User: The target is a peptidoglycan binding-like domain-containing protein from Flavonifractor.

Target sequence: MYDWTPIPPGGRSAALQPAQAMFLELSQVLNGPQPGPVDGRHSGTSIQNVLWLQRMLGQAQTGVLDGPLFFRLAHLHRLCRRCGGT

Starting binder: SELLRRAAEAVRAGDREEAKRLAIEIAKEEFKRLGIPPPEDPELLNMLAGFLVDALDNGKLSEEDAKELLNEFIAVAPNLQEEMRKKRAQ

Computed backbone of the complex, before any changes:
Amino acid sequence: MYDWTPIPPGGRSAALQPAQAMFLELSQVLNGPQPGPVDGRHSGTSIQNVLWLQRMLGQAQTGVLDGPLFFRLAHLHRLCRRCGGT
Amino acid sequence: SELLRRAAEAVRAGDREEAKRLAIEIAKEEFKRLGIPPPEDPELLNMLAGFLVDALDNGKLSEEDAKELLNEFIAVAPNLQEEMRKKRAQ
């Protein structure tokens, strides 16, 4: 969960796909996140969504998705899961 | 704190209603302690309480880590509320 390689802007990782799926769902209930592809490529909307999350949490806006940030994303997603009715 | 320990005990006993009740009180006290106005939307408070219960039930987080994570989201609760408000206005 917390122990995976940071994904910098322009990176590629299958581990990014769960995060991209979470941002897609968040985009339905929050204004900042935007819908984008779930493809493991950290470009375009993927980078913008990570920057949004970092800004919202008051963190340095590096665009890097690391383990600690992924953990926060997962918990934010759980807080907002009401959009799916479950 | 004593409330946090009692909430963790309730989670371990499977008493999710008591755990949630205590988590709501914990969240209220943390808003007060941090000087952050409580959310206008009572549903956000309920979501934060449910989040703390889930974090305590995680098994990978200490009680201290669960509370610290709750406090991070309490600190950004006004921003999260505004994000929800903006989306609903679209």

Expert: All structures here are computed, and every change in binding reflects how a model judges that variant's interface, not a measurement.

User: The first round is Lys67Leu, in the binder's fourth helix, where the lysine has no steady contact with the target. What happens?

Expert: The edit is favored by the calculation and carried forward. Leu67 makes no steady contact either, so any effect is probably indirect. Binder Phe73 gains target Arg72, while binder Asp54 and Leu61 lose their packing against target Arg78 and Phe71, respectively.

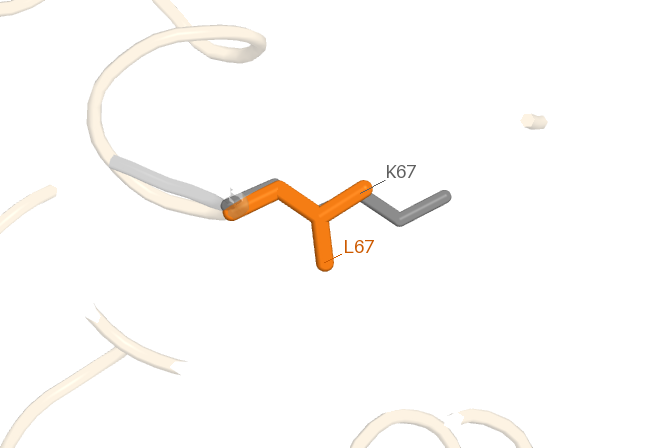
Lys67Leu, with the old side chain gray and the new one orange; target residues, blue in these close-ups, are too distant to appear. Throughout, dashed lines are the polar contacts of just the one model drawn; the discussion ignores those that don't recur across predictions.

User: What about Leu80Glu, in the same helix? The leucine rests against target Leu30 and Leu76.

Expert: The modelled interaction gets much weaker, and no reliable binding arrangement emerges. A charge placed between two leucines would likely lose water without finding a partner.

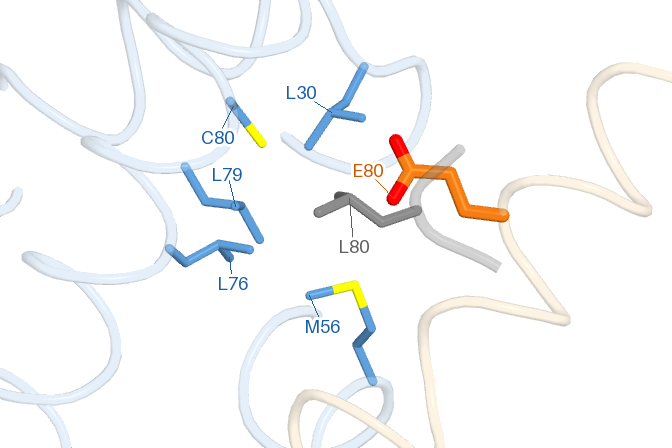
Leu80Glu with target Leu30, Met56, Leu76, Leu79 and Cys80.

User: Next is Phe51Tyr/Phe73Gly. Phe51, in the third helix, contacts target His75 and Leu79; Phe73, in the fourth, contacts target Arg72, His75 and Leu76.

Expert: This is a far poorer predicted binder, with no dependable placement. Glycine removes a large nonpolar surface and can loosen a helix, while tyrosine adds a polar hydroxyl. Either could be responsible.

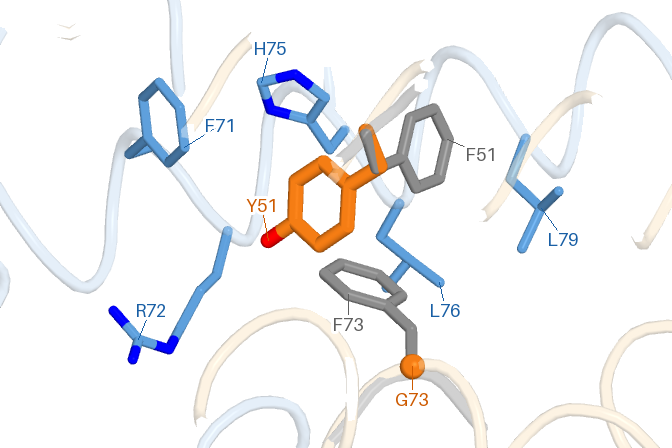
Phe51Tyr/Phe73Gly with target Phe71, Arg72, His75, Leu76 and Leu79.

User: And Lys87Tyr? This fourth-helix lysine hydrogen-bonds to the backbone of target Ser27 and lies along target Gln28, Val29, Leu30 and Asn31.

Expert: It is strongly disfavored by the calculation, and the complex becomes uncertain. A rigid ring probably cannot reproduce lysine's flexible chain and charged tip.

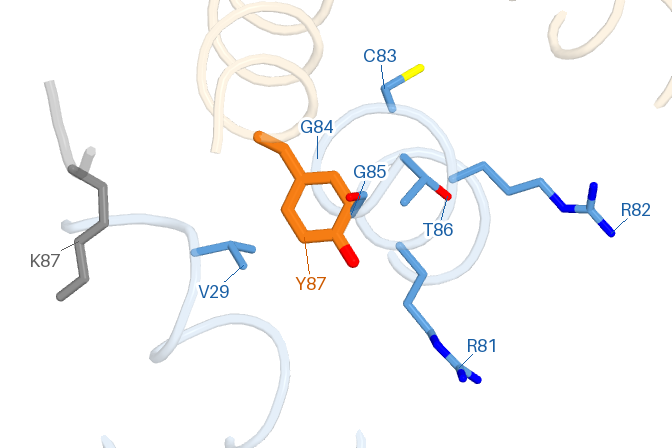
Lys87Tyr with target Val29 and the stretch from Arg81 to Thr86.

User: How does Glu72Asn/Lys87Ala fare? Binder Glu72, also in the fourth helix, forms a salt bridge with target Arg72, and Lys87 holds the target's Ser27 to Asn31 stretch.

Expert: It underperforms badly in silico and has no convincing bound position. Asparagine lacks the charge for the bridge and alanine lacks lysine's reach, but their effects cannot be separated.

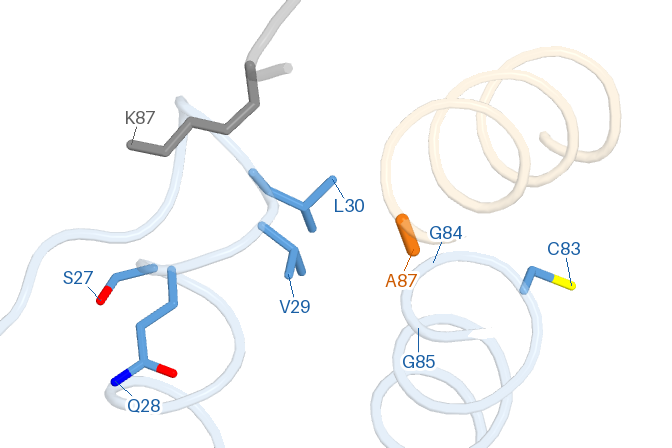
Lys87Ala with target Ser27 to Leu30 and Cys83 to Gly85.

User: Now Asn58Asp/Leu69Ile. Asn58, in the third helix, only grazes target Met1 and Phe71. Leu69, in the fourth, sits against target Phe71 and Arg72.

Expert: The modelled interaction gets much stronger, making this the best design so far. The binder shifts: Asp58 forms a salt bridge with target Arg78, which binder Asp54 gives up, and Ile69 meets target Phe71 and His75. Binder Met47 trades target Arg82 for Cys80, binder Leu48 reaches target Leu79, and binder Leu61 reaches target His75, while binder Phe73 leaves target Arg72. Better charge pairing and closer nonpolar packing may both help, though neither edit is tested alone.

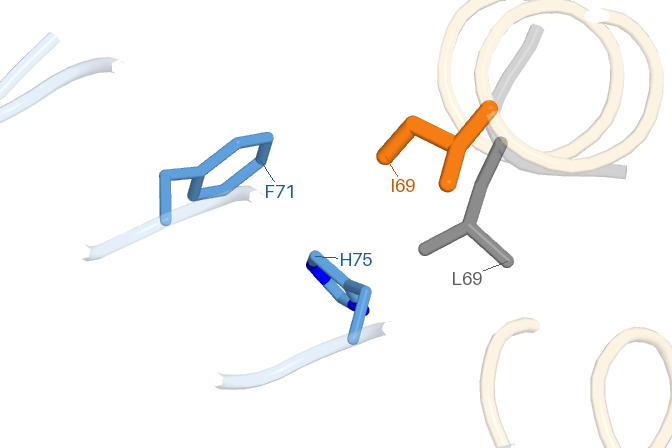
Leu69Ile with target Phe71 and His75.

User: What does Val76Ile do? This fourth-helix valine touches target Met56.

Expert: It is a better predicted binder and becomes the best design so far. Yet Ile76 only brushes target Met56 and Leu57, and binder Glu83 loses a hydrogen bond to target Trp52. The contacts do not explain the gain.

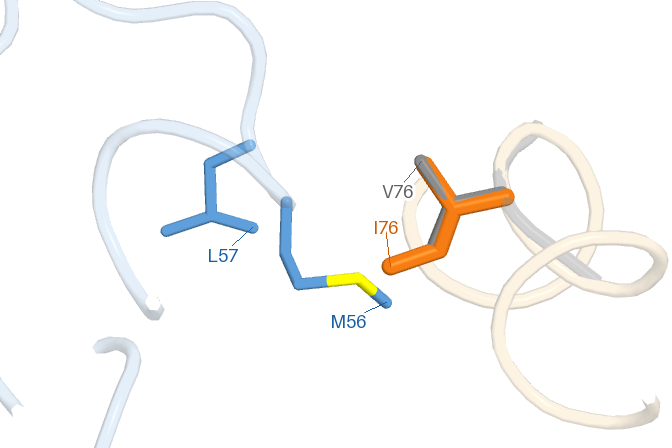
Val76Ile with target Met56 and Leu57.

User: Then comes Pro38Met/Lys60Glu, at two binder loop positions without steady target contacts.

Expert: The predicted binding is essentially unchanged, and the pair is not kept. Neither new side chain engages the target, which probably explains the tolerance.

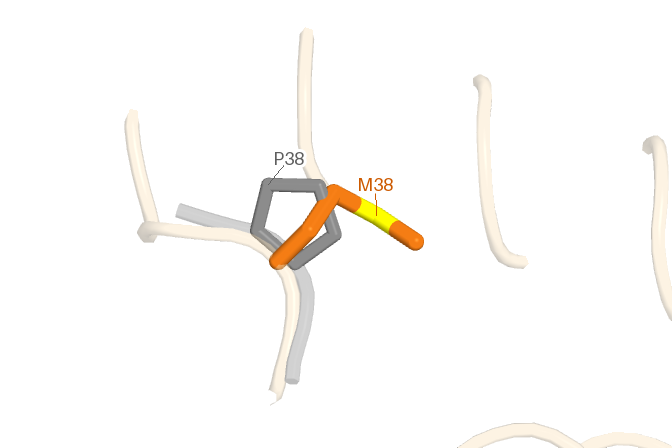
Pro38Met, with no target residue near enough to draw.

User: What about Glu43Lys/Phe73Leu? Glu43, in the third helix, has no steady partner, while Phe73 now nestles against target His75, Leu76 and Leu79.

Expert: The calculation finds little difference, so the best design so far stays. Leu73 keeps only target Leu79, but Lys43 reaches target Cys83 and Thr86. Binder Leu80 gains target Leu76, and binder Asp54 loses a salt bridge it had formed with target Arg81. Gains and losses may cancel.

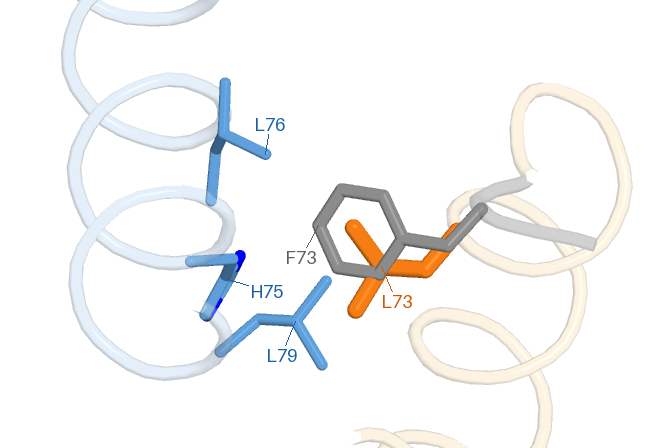
Phe73Leu with target His75, Leu76 and Leu79.

User: And Glu43Gln alone, replacing that same unpartnered glutamate?

Expert: It performs about the same in silico and is not adopted. Gln43 just skims target Cys83, suggesting a peripheral position whose charge matters little.

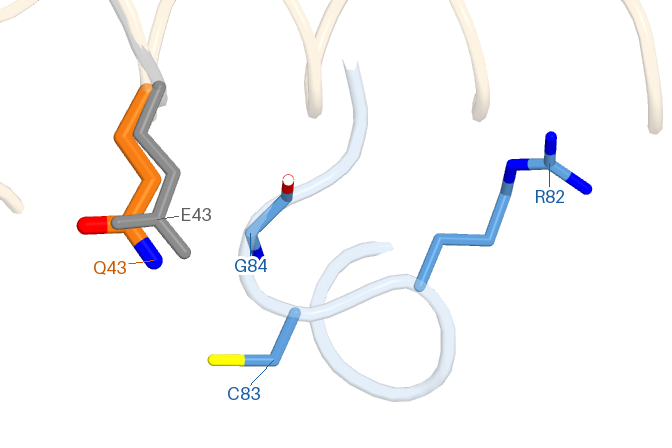
Glu43Gln with target Arg82, Cys83 and Gly84.

User: Next is Phe73Leu/Met84Ser. Phe73 covers target His75, Leu76 and Leu79, and Met84, in the fourth helix, lightly touches target Val29 and Leu30.

Expert: The pair is computed to be very unfavorable, with no trustworthy complex. Leu73 was tolerated alongside Lys43, so either Ser84 costs useful nonpolar bulk, or Lys43 was masking a penalty, or both.

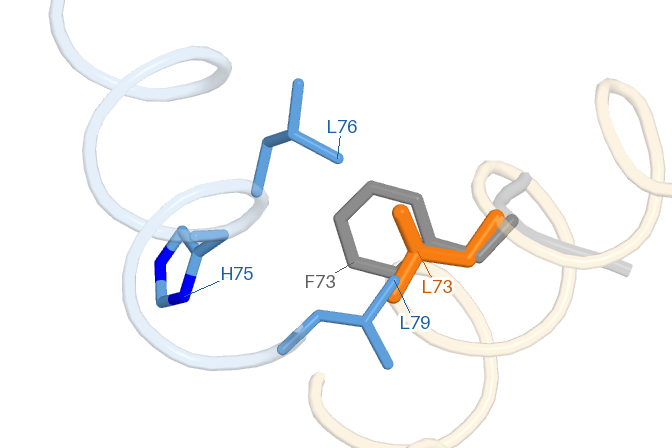
Phe73Leu with target His75, Leu76 and Leu79.

User: How about Asn79Phe/Lys87Leu? Asn79, in the fourth helix, leans on target Met56, while Lys87 bonds to target Ser27 and runs along Gln28 to Asn31.

Expert: The result is a much poorer predicted binder. Phe79 still touches target Met56, though binder Glu83 no longer does. Leu87 preserves the packing but loses the hydrogen bond. That hints that lysine's tip matters, although Phe79 may share the blame.

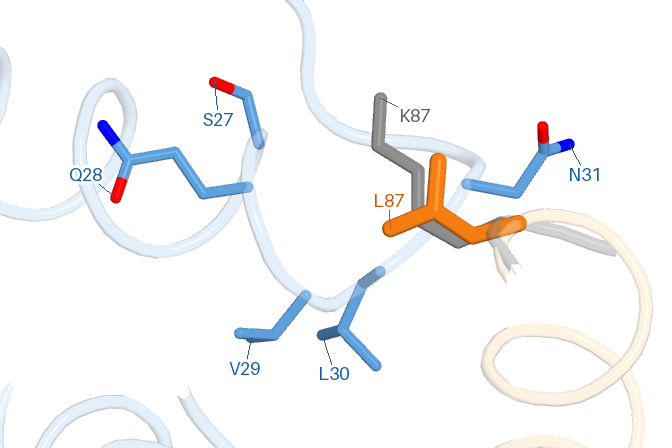
Lys87Leu with target Ser27 to Asn31.

User: What if Phe73Met alone replaces the ring lying against target His75, Leu76 and Leu79?

Expert: The modelled interaction weakens sharply. Met73 retains only target Leu79 and binder Met47 loses target Cys80, although binder Leu80 gains target Leu30 and Leu76. The broad ring probably fills this site best. Leu73 lost the same contacts without a net penalty, but it had Lys43 accompanying it.

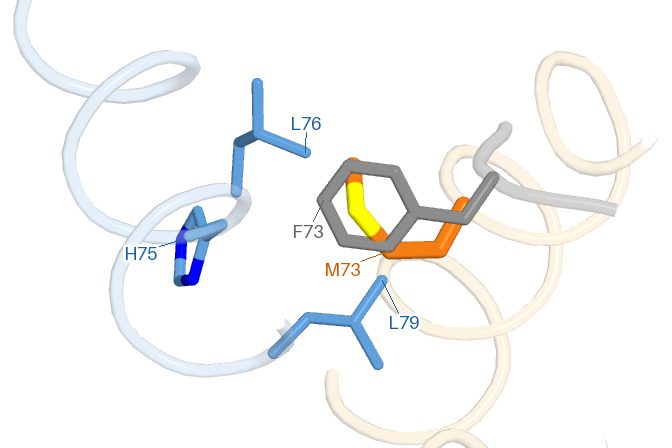
Phe73Met with target His75, Leu76 and Leu79.

User: Now Glu72Tyr/Lys87Arg, changing the glutamate paired with target Arg72 and the lysine along target Ser27 to Asn31.

Expert: The calculation heavily disfavors it and gives no reliable placement. Tyrosine cannot make the salt bridge, and arginine, though still positive, has a broader tip that may fit poorly. Neither effect is isolated.

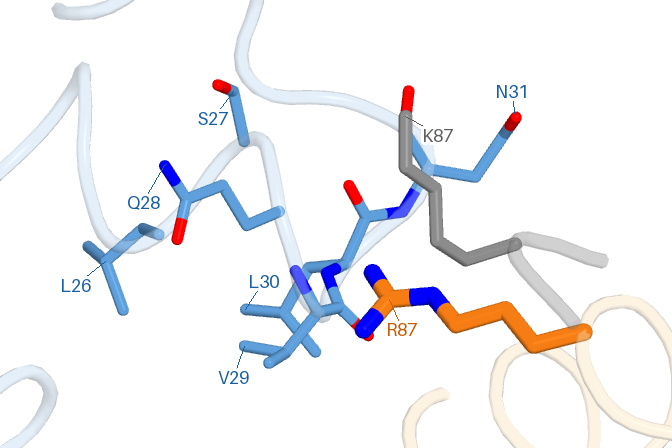
Lys87Arg with target Leu26 to Asn31.

User: And Leu48Val/Lys86Arg? Leu48, in the third helix, contacts target Leu79; Lys86, in the fourth, contacts target Asn31.

Expert: This variant underperforms by a wide margin in silico. Val48 hardly reaches target Leu79, while Arg86 keeps target Asn31. Binder Asp54 loses its bridge to target Arg81, and binder Leu80 gains target Leu76. The shorter valine is a plausible cause, but Arg86 cannot be excluded.

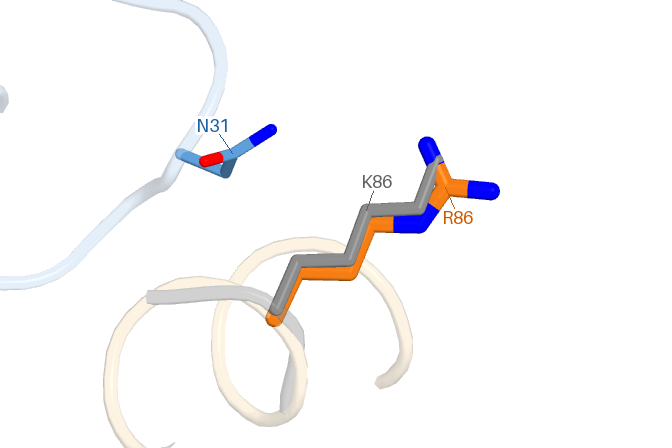
Lys86Arg with target Asn31.

User: What about Lys87Ile by itself, at the lysine that bonds to target Ser27 and lines Gln28 to Asn31?

Expert: It is computed to be highly unfavorable, leaving the binder's position uncertain. Isoleucine is shorter, branched and unable to donate a side-chain hydrogen bond. Taken with the other replacements, this suggests the site needs both lysine's slender shape and its amino group.

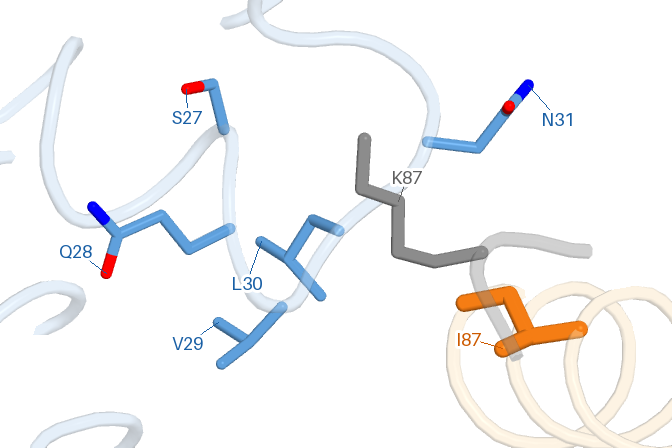
Lys87Ile with target Ser27 to Asn31.

User: Then Lys60Glu alone, at the binder loop lysine with no steady target contact?

Expert: The modelled interaction holds about level, and the edit is not kept. Glu60 also finds no partner, so the charge here seems unimportant.

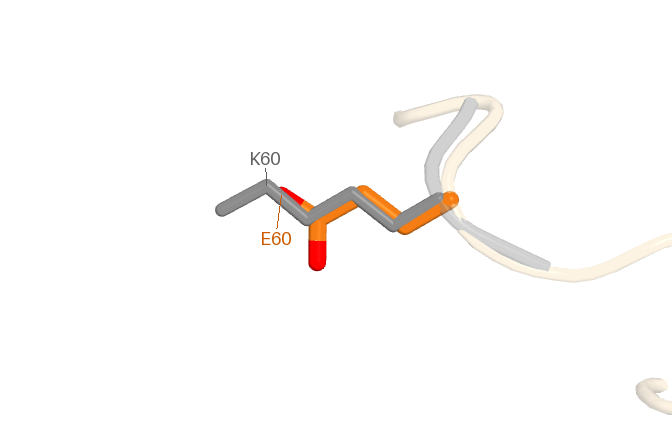
Lys60Glu, with no target residue close enough to show.

User: How does Glu83Ile fare? This fourth-helix glutamate rests against target Leu30, Trp52 and Met56 and hydrogen-bonds to the backbone of target Asn31 and Gly32. Its own backbone also bonds to that of Asn31.

Expert: It is a far poorer predicted binder, without a dependable complex. Isoleucine might suit the nonpolar neighbours, but its side chain cannot accept hydrogen bonds from the target's loop, which is the likely cost.

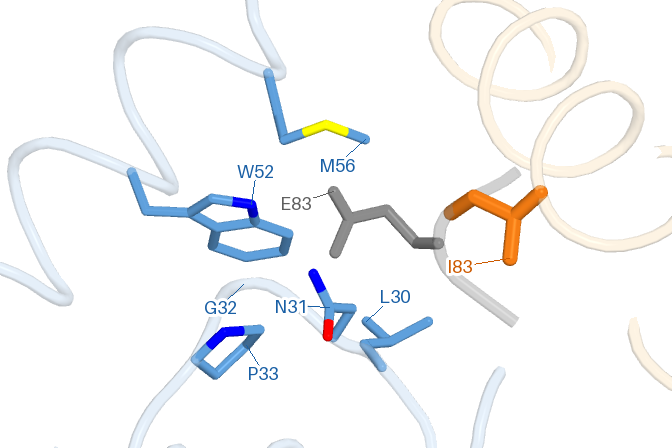
Glu83Ile with target Leu30 to Pro33, Trp52 and Met56.

User: And Ile69Val/Glu83Val? Ile69 contacts target Phe71 and His75, while Glu83 grips the target's Asn31 and Gly32 backbone beside Leu30, Trp52 and Met56.

Expert: The pair is strongly disfavored by the calculation, and the binding arrangement is unresolved. Val83 lacks the carboxylate just as Ile83 did, which could be enough to explain it. The effect of shortening Ile69 remains unknown.

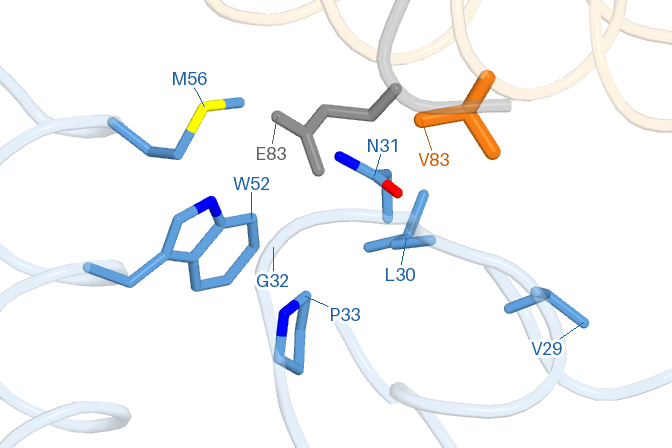
Glu83Val with target Val29 to Pro33, Trp52 and Met56.

User: Which design is best overall, and what does this target want?

Expert: The best carries Asn58Asp/Lys67Leu/Leu69Ile/Val76Ile. It is a far better predicted binder than the start, and its interface is modelled with confidence.

Final binder: SELLRRAAEAVRAGDREEAKRLAIEIAKEEFKRLGIPPPEDPELLNMLAGFLVDALDDGKLSEEDALEILNEFIAIAPNLQEEMRKKRAQ

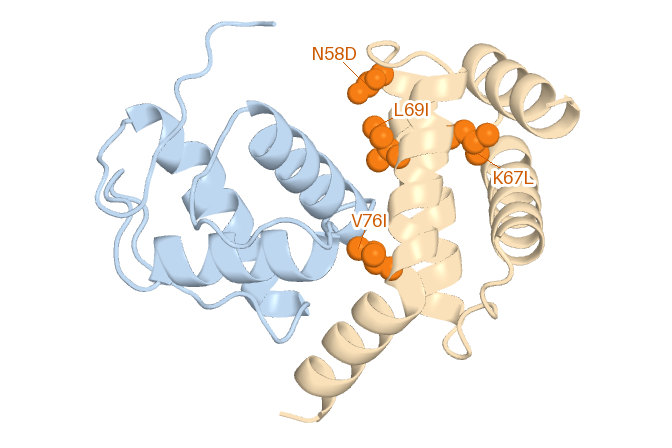
The final complex, with the target pale blue, the binder pale orange and the changed side chains as orange spheres.

The predictions favor nonpolar side chains against the target helix spanning Phe71 to Cys80, supplied by binder Met47, Leu48, Phe51, Ile69 and especially the ring of Phe73. Binder Leu80, beside target Met56 in the final model, also appears to need a nonpolar side chain. Around this core, binder Asp54, Asp58 and Glu72 pair with target Arg81, Arg78 and Arg72, respectively, though no single edit tests those bridges.

At the target's Ser27 to Gly32 stretch, the predictions favor side chains that both pack and hydrogen-bond to backbone: glutamate at binder position 83 and lysine at 87, with binder Lys86 and Gln90 also meeting target Asn31. Binder Leu67 and Ile76 are favored for reasons the contacts leave unclear, while binder positions 38, 43 and 60 tolerate the changes tried.

The calculations argue against putting a negative charge at binder position 80, giving up the ring at 73 without compensation, or replacing Glu83 or Lys87 with side chains that cannot reproduce their reach and hydrogen bonds.